# Editing a minibinder against a spirochaete nucleotidyltransferase domain

The starting design is an 87-residue helical minibinder, modelled against a polymerase beta nucleotidyltransferase domain-containing protein from unclassified Spirochaetota. All structures here are computed, and every change in binding reflects how a structure prediction model rates the variant's interface, not a measurement.

Target: MLNYSIDFDYEKKYLEILKNIILFKCKDTNCKIFLFGSRARQKYRRDSDYDIGFENIDKKTFLKLKWDIEIEIEESIVPHSIDLINFDEADNNFKKYALKDIIVWKN

Starting design: SISPKRFEKAKREFKEVKKQVKELKKQGKGEKIIEAIKASPQSDEIFKVLEIAENGDEEETDELLRSRRGRRMFIQLKYILQLLLLQ

The two are predicted to dock like this:
């Protein structure tokens, strides 16, 4: 295991920045927000994507939030690829797999 | 600098934007694209992104997407097109 404390600090910094951006932009919504994918399954590398899921949100509101979030991420120091996925519109087979392992950020 | 994964994702998304512009024009909504861009205070820059999406080559696309300013303008065009596709 190489330099476990450095990997924790690296991951914690970007995770905190990303989570703060998303939760602030979405603070006045009733949508559910959760981490999914490799990072939620604890099977990720330093360069792995952040996969963020949304539920209980209409299409137009989601597009506005996605745009606001993407702009702010672009102006931040976060280097990762970020996927913002509206699960209300996602394929049912994809949802079944993705929802097995999530970390809820907001209910 | 943009990570390789973010760059490749941006390139895939740019290909989708090219398709969306064509689809909206096929629906007779070309003038609506122009009107929506004009509403932005960065309209001149967003029009340059649209020109690259319609007529640009791979080098022009890559140069746009490697710059932070270019990606910011691209995000605005994506939003405009997605909103028009909902109508």
């Amino acid at each position: 295991m190489l330099n476990y404390s450095i990997d924790f600090d690296y991951e914690k910094k970007y995770l905190e920045i990303l989570k703060n951006i998303i939760l602030f932009k979405c603070k006045d919504t009733n949508c559910k927000i959760f981490l999914f994918g490799s990072r939620a399954r604890q099977k990720y590398r330093r360069d792995s994507d952040y996969d963020i899921g949304f539920e209980n949100i209409d299409k137009k509101t989601f597009l506005k939030l996605k745009w606001d979030i993407e702009i702010e991420i672009e102006e931040s120091i976060v280097p990762h690829s970020i996927d913002l996925i509206n699960f209300d519109e996602a394929d049912n087979n994809f949802k079944k797999y993705a929802l097995k392992d999530i970390i809820v950020w907001k209910n | 600098s943009i990570s390789p994964k973010r760059f490749e994702k941006a390139k895939r998304e740019f290909k989708e934007v090219k398709k969306q512009v064509k689809e909206l024009k096929k629906q007779g909504k070309g003038e609506k694209i122009i009107e929506a861009i004009k509403a932005s205070p960065q309209s001149d820059e967003i029009f340059k992104v649209l020109e690259i999406a319609e007529n640009g080559d791979e080098e022009e696309t890559d140069e746009l997407l490697r710059s932070r300013r270019g990606r910011r303008m691209f995000i605005q065009l994506k939003y405009i097109l997605q909103l028009l596709l909902l109508q």

The binder's fifth helix lies along the target helix that runs from K59 to E75. Binder residues I75, Q76, Y79, Q82, L83 and L86 cover a strip that includes target L63, W67 and I71, while binder R71, R72 and K78 pair with target E74, E75 and E70. At the binder's N-terminal end, S3, R6 and K9 meet the target loop and strand from V78 to D83.

Each variant is made from the best design so far and compared with it.

## 1. R6D

Predicted affinity falls sharply with R6D. In the binder's first helix, R6 forms a salt bridge with target E74, hydrogen bonds to the backbone of V78 and rests against P79, H80 and S81. With aspartate, the model cannot place the binder with confidence, so there are no new contacts to read. A short, negative side chain probably cannot span this site and may repel E74.

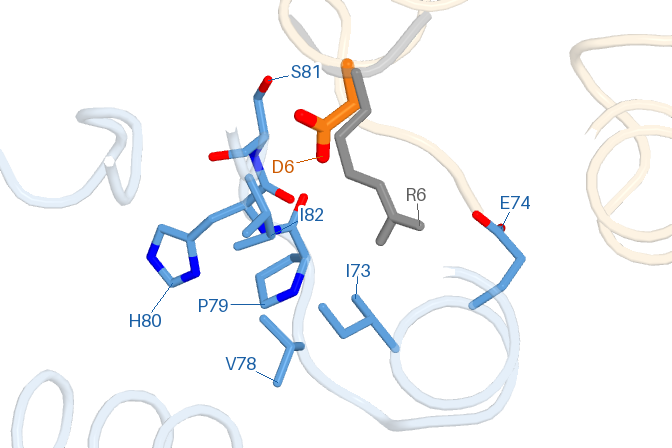
R6D laid onto the earlier design's pose near target E74 and V78 to I82, with the old side chain gray, the new one orange and target residues blue. In every panel, a dashed line is a polar contact in that particular model; the discussion ignores those that don't recur across predictions.

## 2. R6Y

R6Y is predicted to weaken binding. Tyrosine hydrogen bonds to target E74 and lies against E74, H80 and S81, but arginine's salt bridge, its bond to the V78 backbone and its contact with P79 are gone. A long, neutral hydrogen bond donor seems to do only part of arginine's job, so R6 stays.

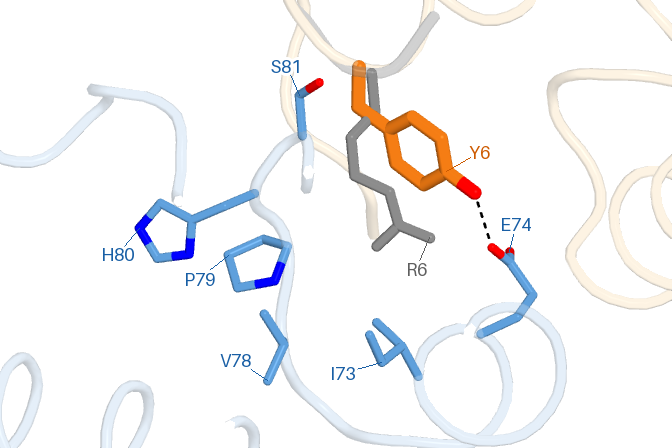
R6Y beside target E74, V78, P79, H80 and S81.

## 3. Q82E

With Q82E, predicted binding is improved. This position in the binder's fifth helix touches target L63 both before and after, so its own contacts do not explain the gain. The changes are nearby: binder Q76 now hydrogen bonds to target W67, and binder Y79 leaves K64 to contact K66 and hydrogen bond to E70. Binder R72 and I75 lose their packing on I71 and W67, respectively.

A negative charge may suit this lysine-rich stretch of the target, although E82 forms no salt bridge in this model. Q82E is carried forward in the best design so far.

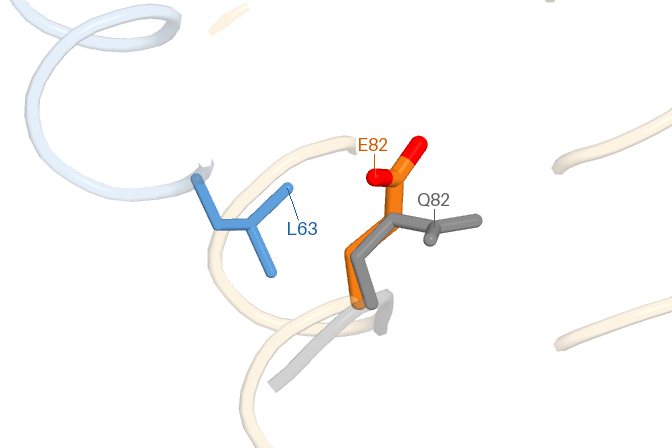
Q82E next to target L63.

## 4. L83M

L83M leaves predicted binding essentially unchanged. In the best design so far, binder L83 sits against target L63 and W67. The longer, more flexible methionine keeps those contacts and also reaches K60 and K64. Either hydrophobic side chain appears adequate here, and touching more of the target brings no clear benefit. Leucine stays.

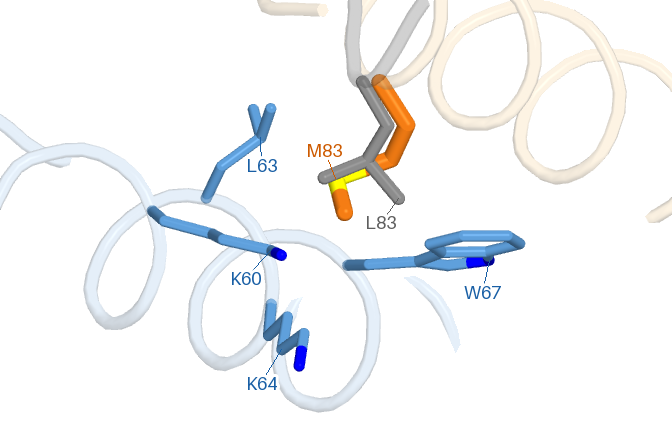
L83M among target K60, L63, K64 and W67.

## 5. Y79D

Y79D scores far below the best design so far. Binder Y79 lies in the middle of the helix-to-helix interface, covering target L63, K66, W67 and E70 and hydrogen bonding to E70. The aspartate variant has no reliably modelled binding position. The likely trouble is that it removes a broad aromatic surface from L63 and W67 while putting a negative charge near E70.

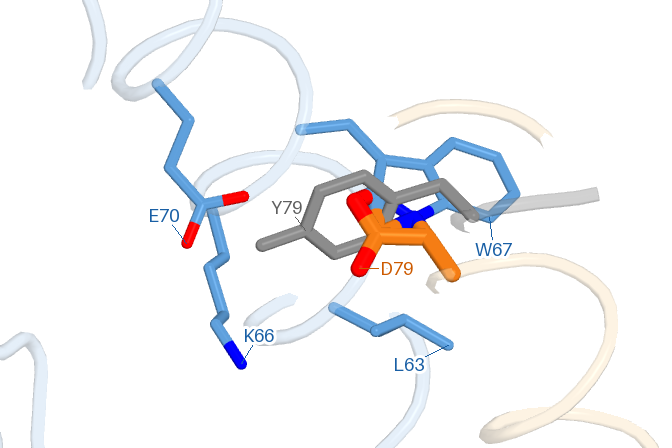
Y79D with target L63, K66, W67 and E70.

## 6. K78L

K78L is much less likely to bind, by the model. Binder K78 forms a salt bridge with target E70, which leucine gives up for contact with W67. Binder I75 and E82 also gain contact with W67, while binder Q76 loses its hydrogen bond to that residue and R68 lets go of E74. Extra packing around the tryptophan apparently cannot replace the charge pair and the other polar contacts.

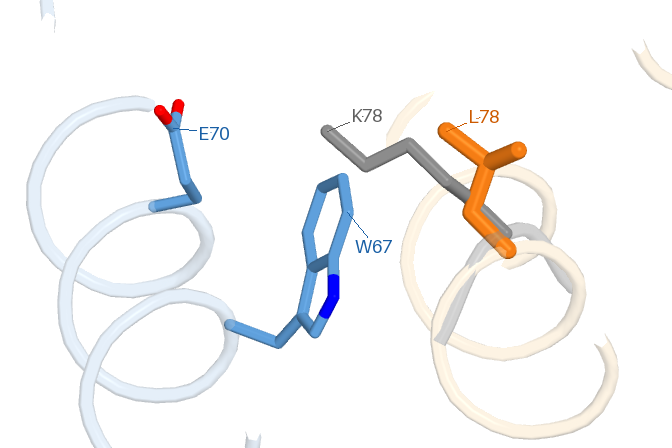
K78L near target W67 and E70.

## 7. K9L

Predicted binding is greatly reduced by K9L. From the binder's first helix, K9 reaches a target strand, hydrogen bonding to the backbone of I82 and forming a salt bridge with D83. Leucine can do neither and only grazes S81. Binder R68 and Q76 also lose their hydrogen bonds to the target. This polar site seems to need both the reach and the charged tip of lysine.

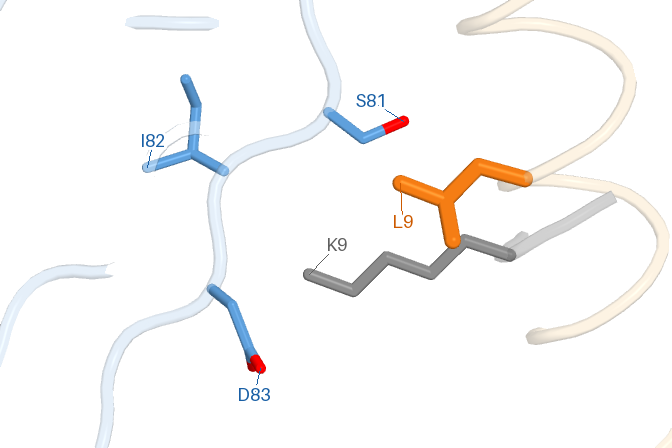
K9L facing target S81, I82 and D83.

## 8. R6H

R6H brings a steep drop in predicted affinity. Histidine keeps only the contact with target S81, losing arginine's hold on E74 and on V78 to H80. It is shorter and mostly uncharged at neutral pH. Taken together, the edits at binder position 6 suggest that reaching E74 matters: arginine does so with a charge, tyrosine does so without one, and the shorter histidine and aspartate fare worst.

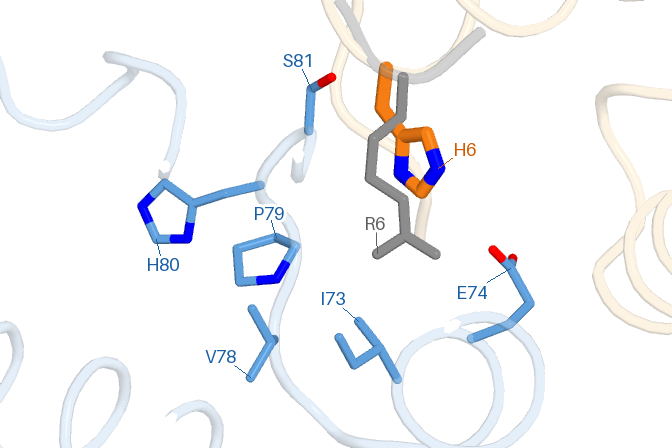
R6H alongside target E74 and the loop from V78 to S81.

## 9. E82Y

E82Y is predicted to weaken binding considerably. Tyrosine contacts target L63, as glutamate does, but several contacts that arrived with Q82E disappear. Binder Q76 no longer hydrogen bonds to W67, and binder Y79 loses K66 and its hydrogen bond to E70. Since glutamine, glutamate and tyrosine all touch L63, the difference more plausibly lies in charge and size, with the acidic residue preferred.

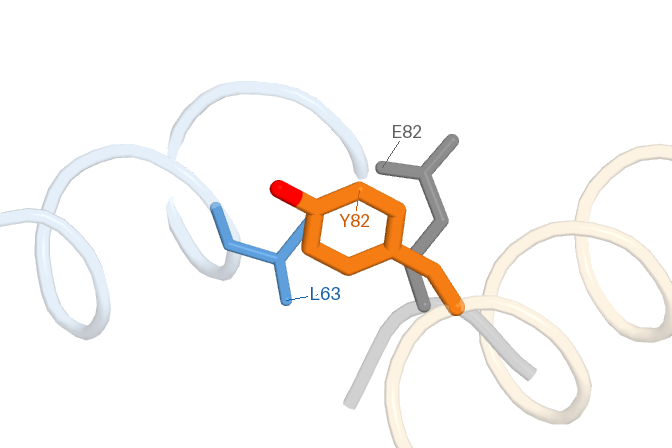
E82Y next to target L63.

## 10. R68W

The R68W variant scores well below the best design so far. Binder R68, in the fifth helix, hydrogen bonds to the backbone of target E74 and leans on that residue. Tryptophan keeps a bond to that backbone but packs against E75, and binder R72 loses its own packing there. Further along, binder Q76 loses its bond to W67, while E82 gains a salt bridge with K66. The bulky ring may disturb how the helices meet, though the contacts do not clearly account for so large a drop.

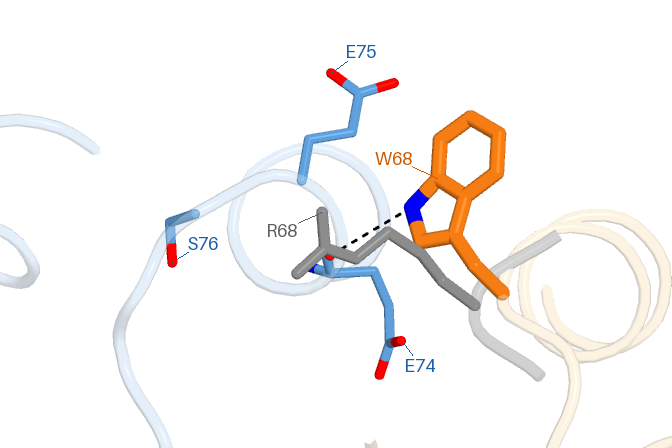
R68W near target E74, E75 and S76.

## 11. Q76W

Predicted affinity falls with Q76W. Binder Q76 hydrogen bonds to target W67 and touches both W67 and I71, whereas tryptophan keeps only packing against W67. Binder Y79 also loses contact with K66 and E70. Pairing aromatic rings can look attractive, but here it costs a hydrogen bond and may crowd the neighboring tyrosine.

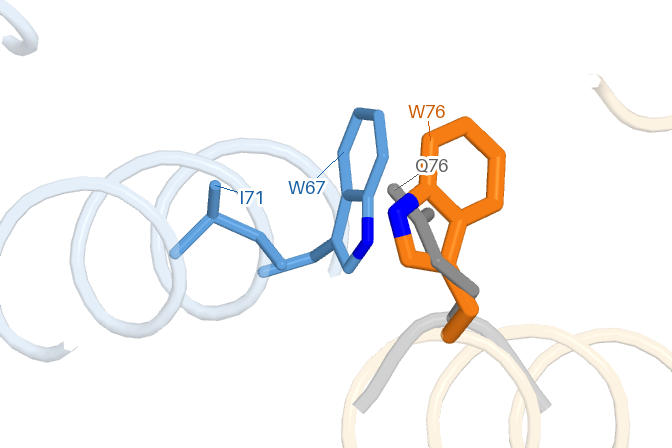
Q76W with target W67 and I71.

## 12. K5R

K5R makes no real difference to predicted binding. In the best design so far, K5 in the binder's first helix hydrogen bonds to the backbone of target D47. Arginine trades that for a salt bridge with D49 in the same loop. A long, positive side chain seems to suit this acidic loop either way, and lysine is retained.

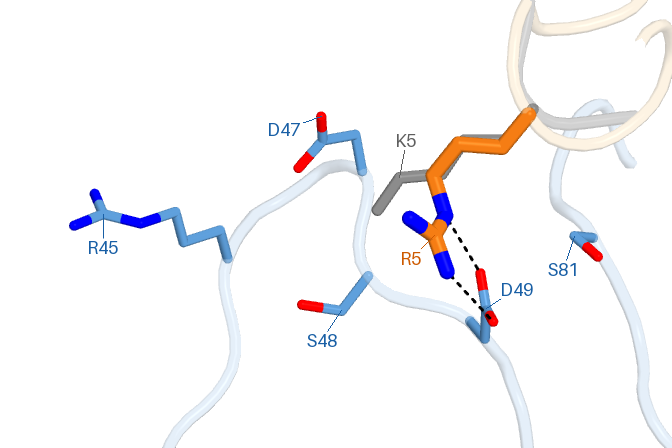
K5R near target R45, D47, S48, D49 and S81.

## 13. K5H

With K5H, predicted binding is heavily reduced. Histidine hydrogen bonds to target D49 in place of lysine's bond to the D47 backbone. Elsewhere, binder R68 loses contact with E74 and R72 stops packing against E75. Because arginine is tolerated, a hydrogen bond to this loop alone appears insufficient, and the length or positive charge shared by lysine and arginine probably matters.

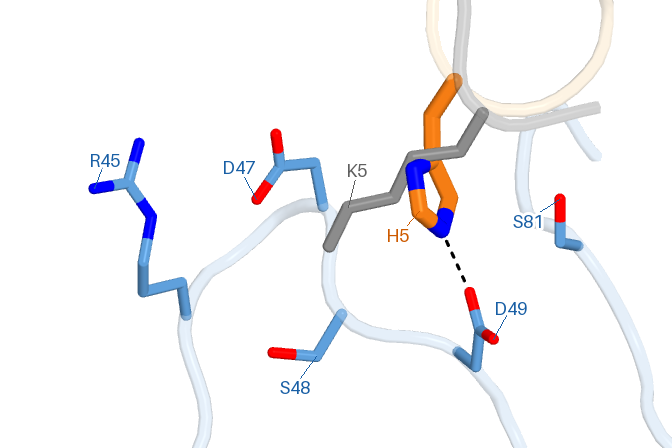
K5H near target R45, D47, S48, D49 and S81.

## 14. S3P

S3P makes the design far less likely to bind, by the model. Binder S3, in the loop before the first helix, hydrogen bonds to the backbone of target P79. Proline touches P79 but cannot donate a hydrogen bond, and it restricts the shape of the binder's backbone. Contacts along the fifth helix shift as well, including loss of the bond from binder Q76 to target W67. A hydrogen bond donor at position 3 may help seat the whole binder.

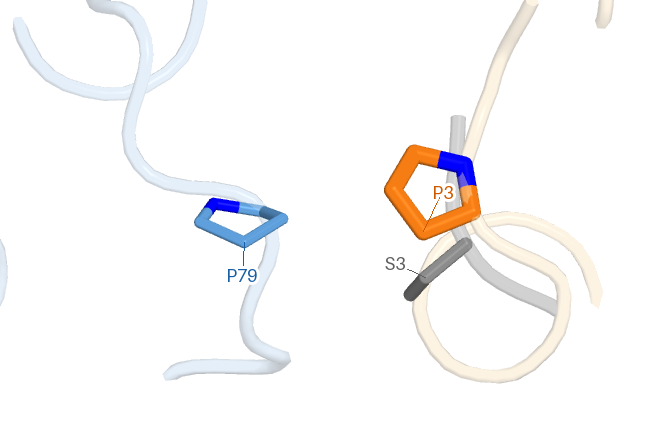
S3P against target P79.

## 15. Q76T

Q76T is predicted to strengthen binding. Threonine keeps both the hydrogen bond and the packing with target W67, though it no longer touches I71. Binder R72 picks up I71, and binder E82 forms a salt bridge with K66. Binder Y79 shifts from K66 to K64 and gives up its hydrogen bond to E70.

A compact, branched side chain may let the helices settle together while still bonding to W67. The E82 salt bridge is unlikely to be the whole explanation, since it also appears with R68W and S3P. Q76T joins Q82E in the best design so far.

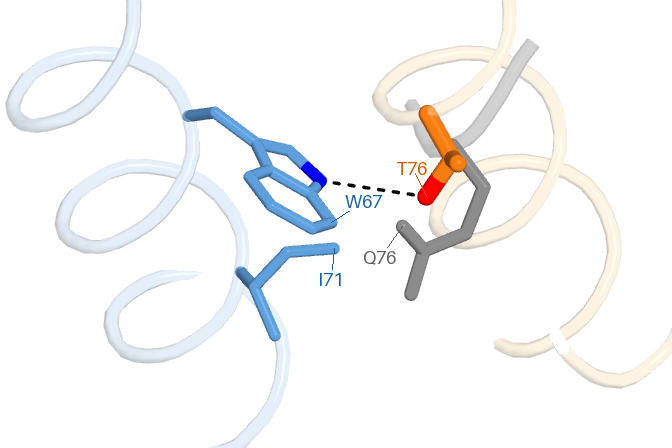
Q76T with target W67 and I71.

## 16. L86D

Predicted binding is about the same with L86D. Near the binder's C-terminus, L86 rests on target K59, K60 and L63. Aspartate gives up K60 and L63 but stays against K59 and forms a salt bridge with it. At this edge of the interface, a charge pair seems able to stand in for hydrophobic packing. The edit is not carried forward.

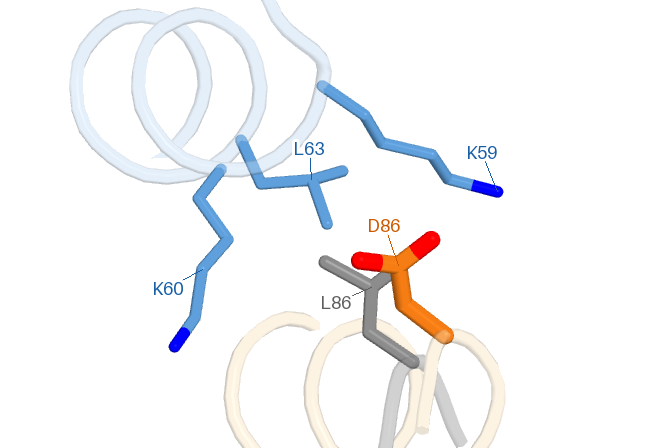
L86D beside target K59, K60 and L63.

## 17. R72I

R72I scores level with the best design so far. Binder R72 touches target I71 and forms a salt bridge with E75. Isoleucine loses the charge pair but lies against I71, E74 and E75. The added packing may compensate, suggesting that this salt bridge is more replaceable than those of binder R6, K9 and K78. Arginine remains.

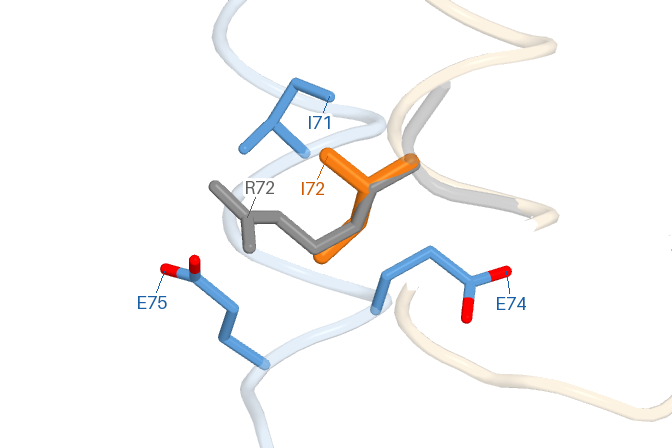
R72I with target I71, E74 and E75.

## 18. R68P

R68P has little effect on predicted affinity. Binder R68 hydrogen bonds to the backbone of target E74, while proline makes no consistent contact with the target. That bond therefore looks dispensable, which supports reading the R68W result as a problem of added bulk. R68 is kept.

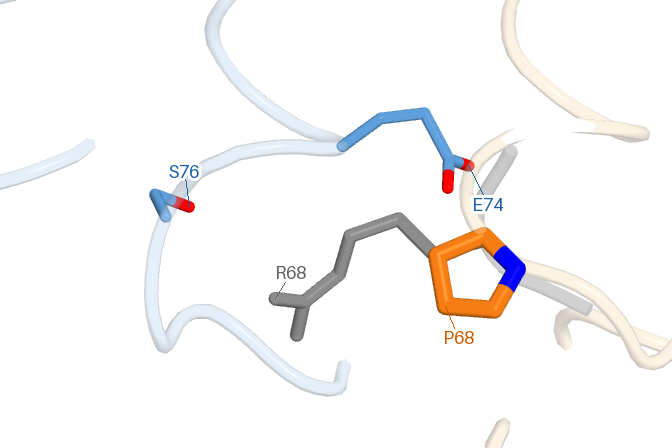
R68P near target E74 and S76.

## 19. T76A

T76A sharply lowers predicted affinity. Binder T76 both hydrogen bonds to target W67 and packs against it, whereas alanine only brushes it. Small size alone is therefore unlikely to explain threonine's advantage. Glutamine and threonine, which make the hydrogen bond, each fare better than the tryptophan and alanine that replace them.

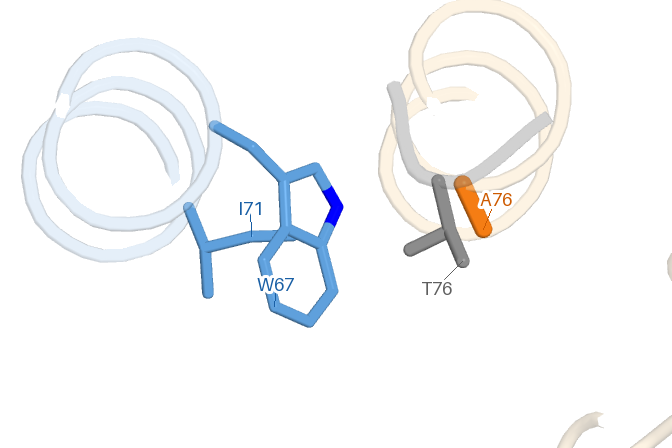
T76A with target W67 and I71.

## The final design

The best design overall carries Q76T/Q82E. It scores far above the starting design, and the model is confident in its interface.

Final design: SISPKRFEKAKREFKEVKKQVKELKKQGKGEKIIEAIKASPQSDEIFKVLEIAENGDEEETDELLRSRRGRRMFITLKYILELLLLQ

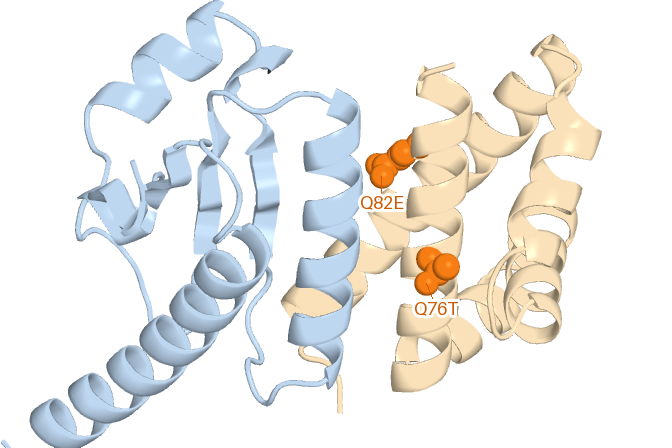
The final complex, with the target pale blue, the binder pale orange and the side chains that differ from the start as orange spheres.

## What this target wants from a binder

The predictions favor a binder that covers the target's L63 and W67 patch and matches the charges around it. On the fifth helix, that means an aromatic residue such as Y79 at the center, a compact hydrogen bonding residue such as T76 against W67, a positive K78 for target E70 and an acidic E82 near target K66.

At the N-terminal end, they favor long, positive side chains: lysine or arginine at 5 for the target's D47 to D49 loop, arginine at 6 for E74 and the V78 backbone, and lysine at 9 for D83 and the I82 backbone. Serine at 3 supplies a hydrogen bond to the backbone of target P79.

There is more freedom at binder positions 68, 72, 83 and 86, where proline, isoleucine, methionine and aspartate, respectively, each leave predicted binding about the same. The model disfavors shorter or neutral replacements for the positive residues at 5, 6, 9 and 78, bulky aromatics at 68, 76 and 82, aspartate at 79, proline at 3 and alanine at 76.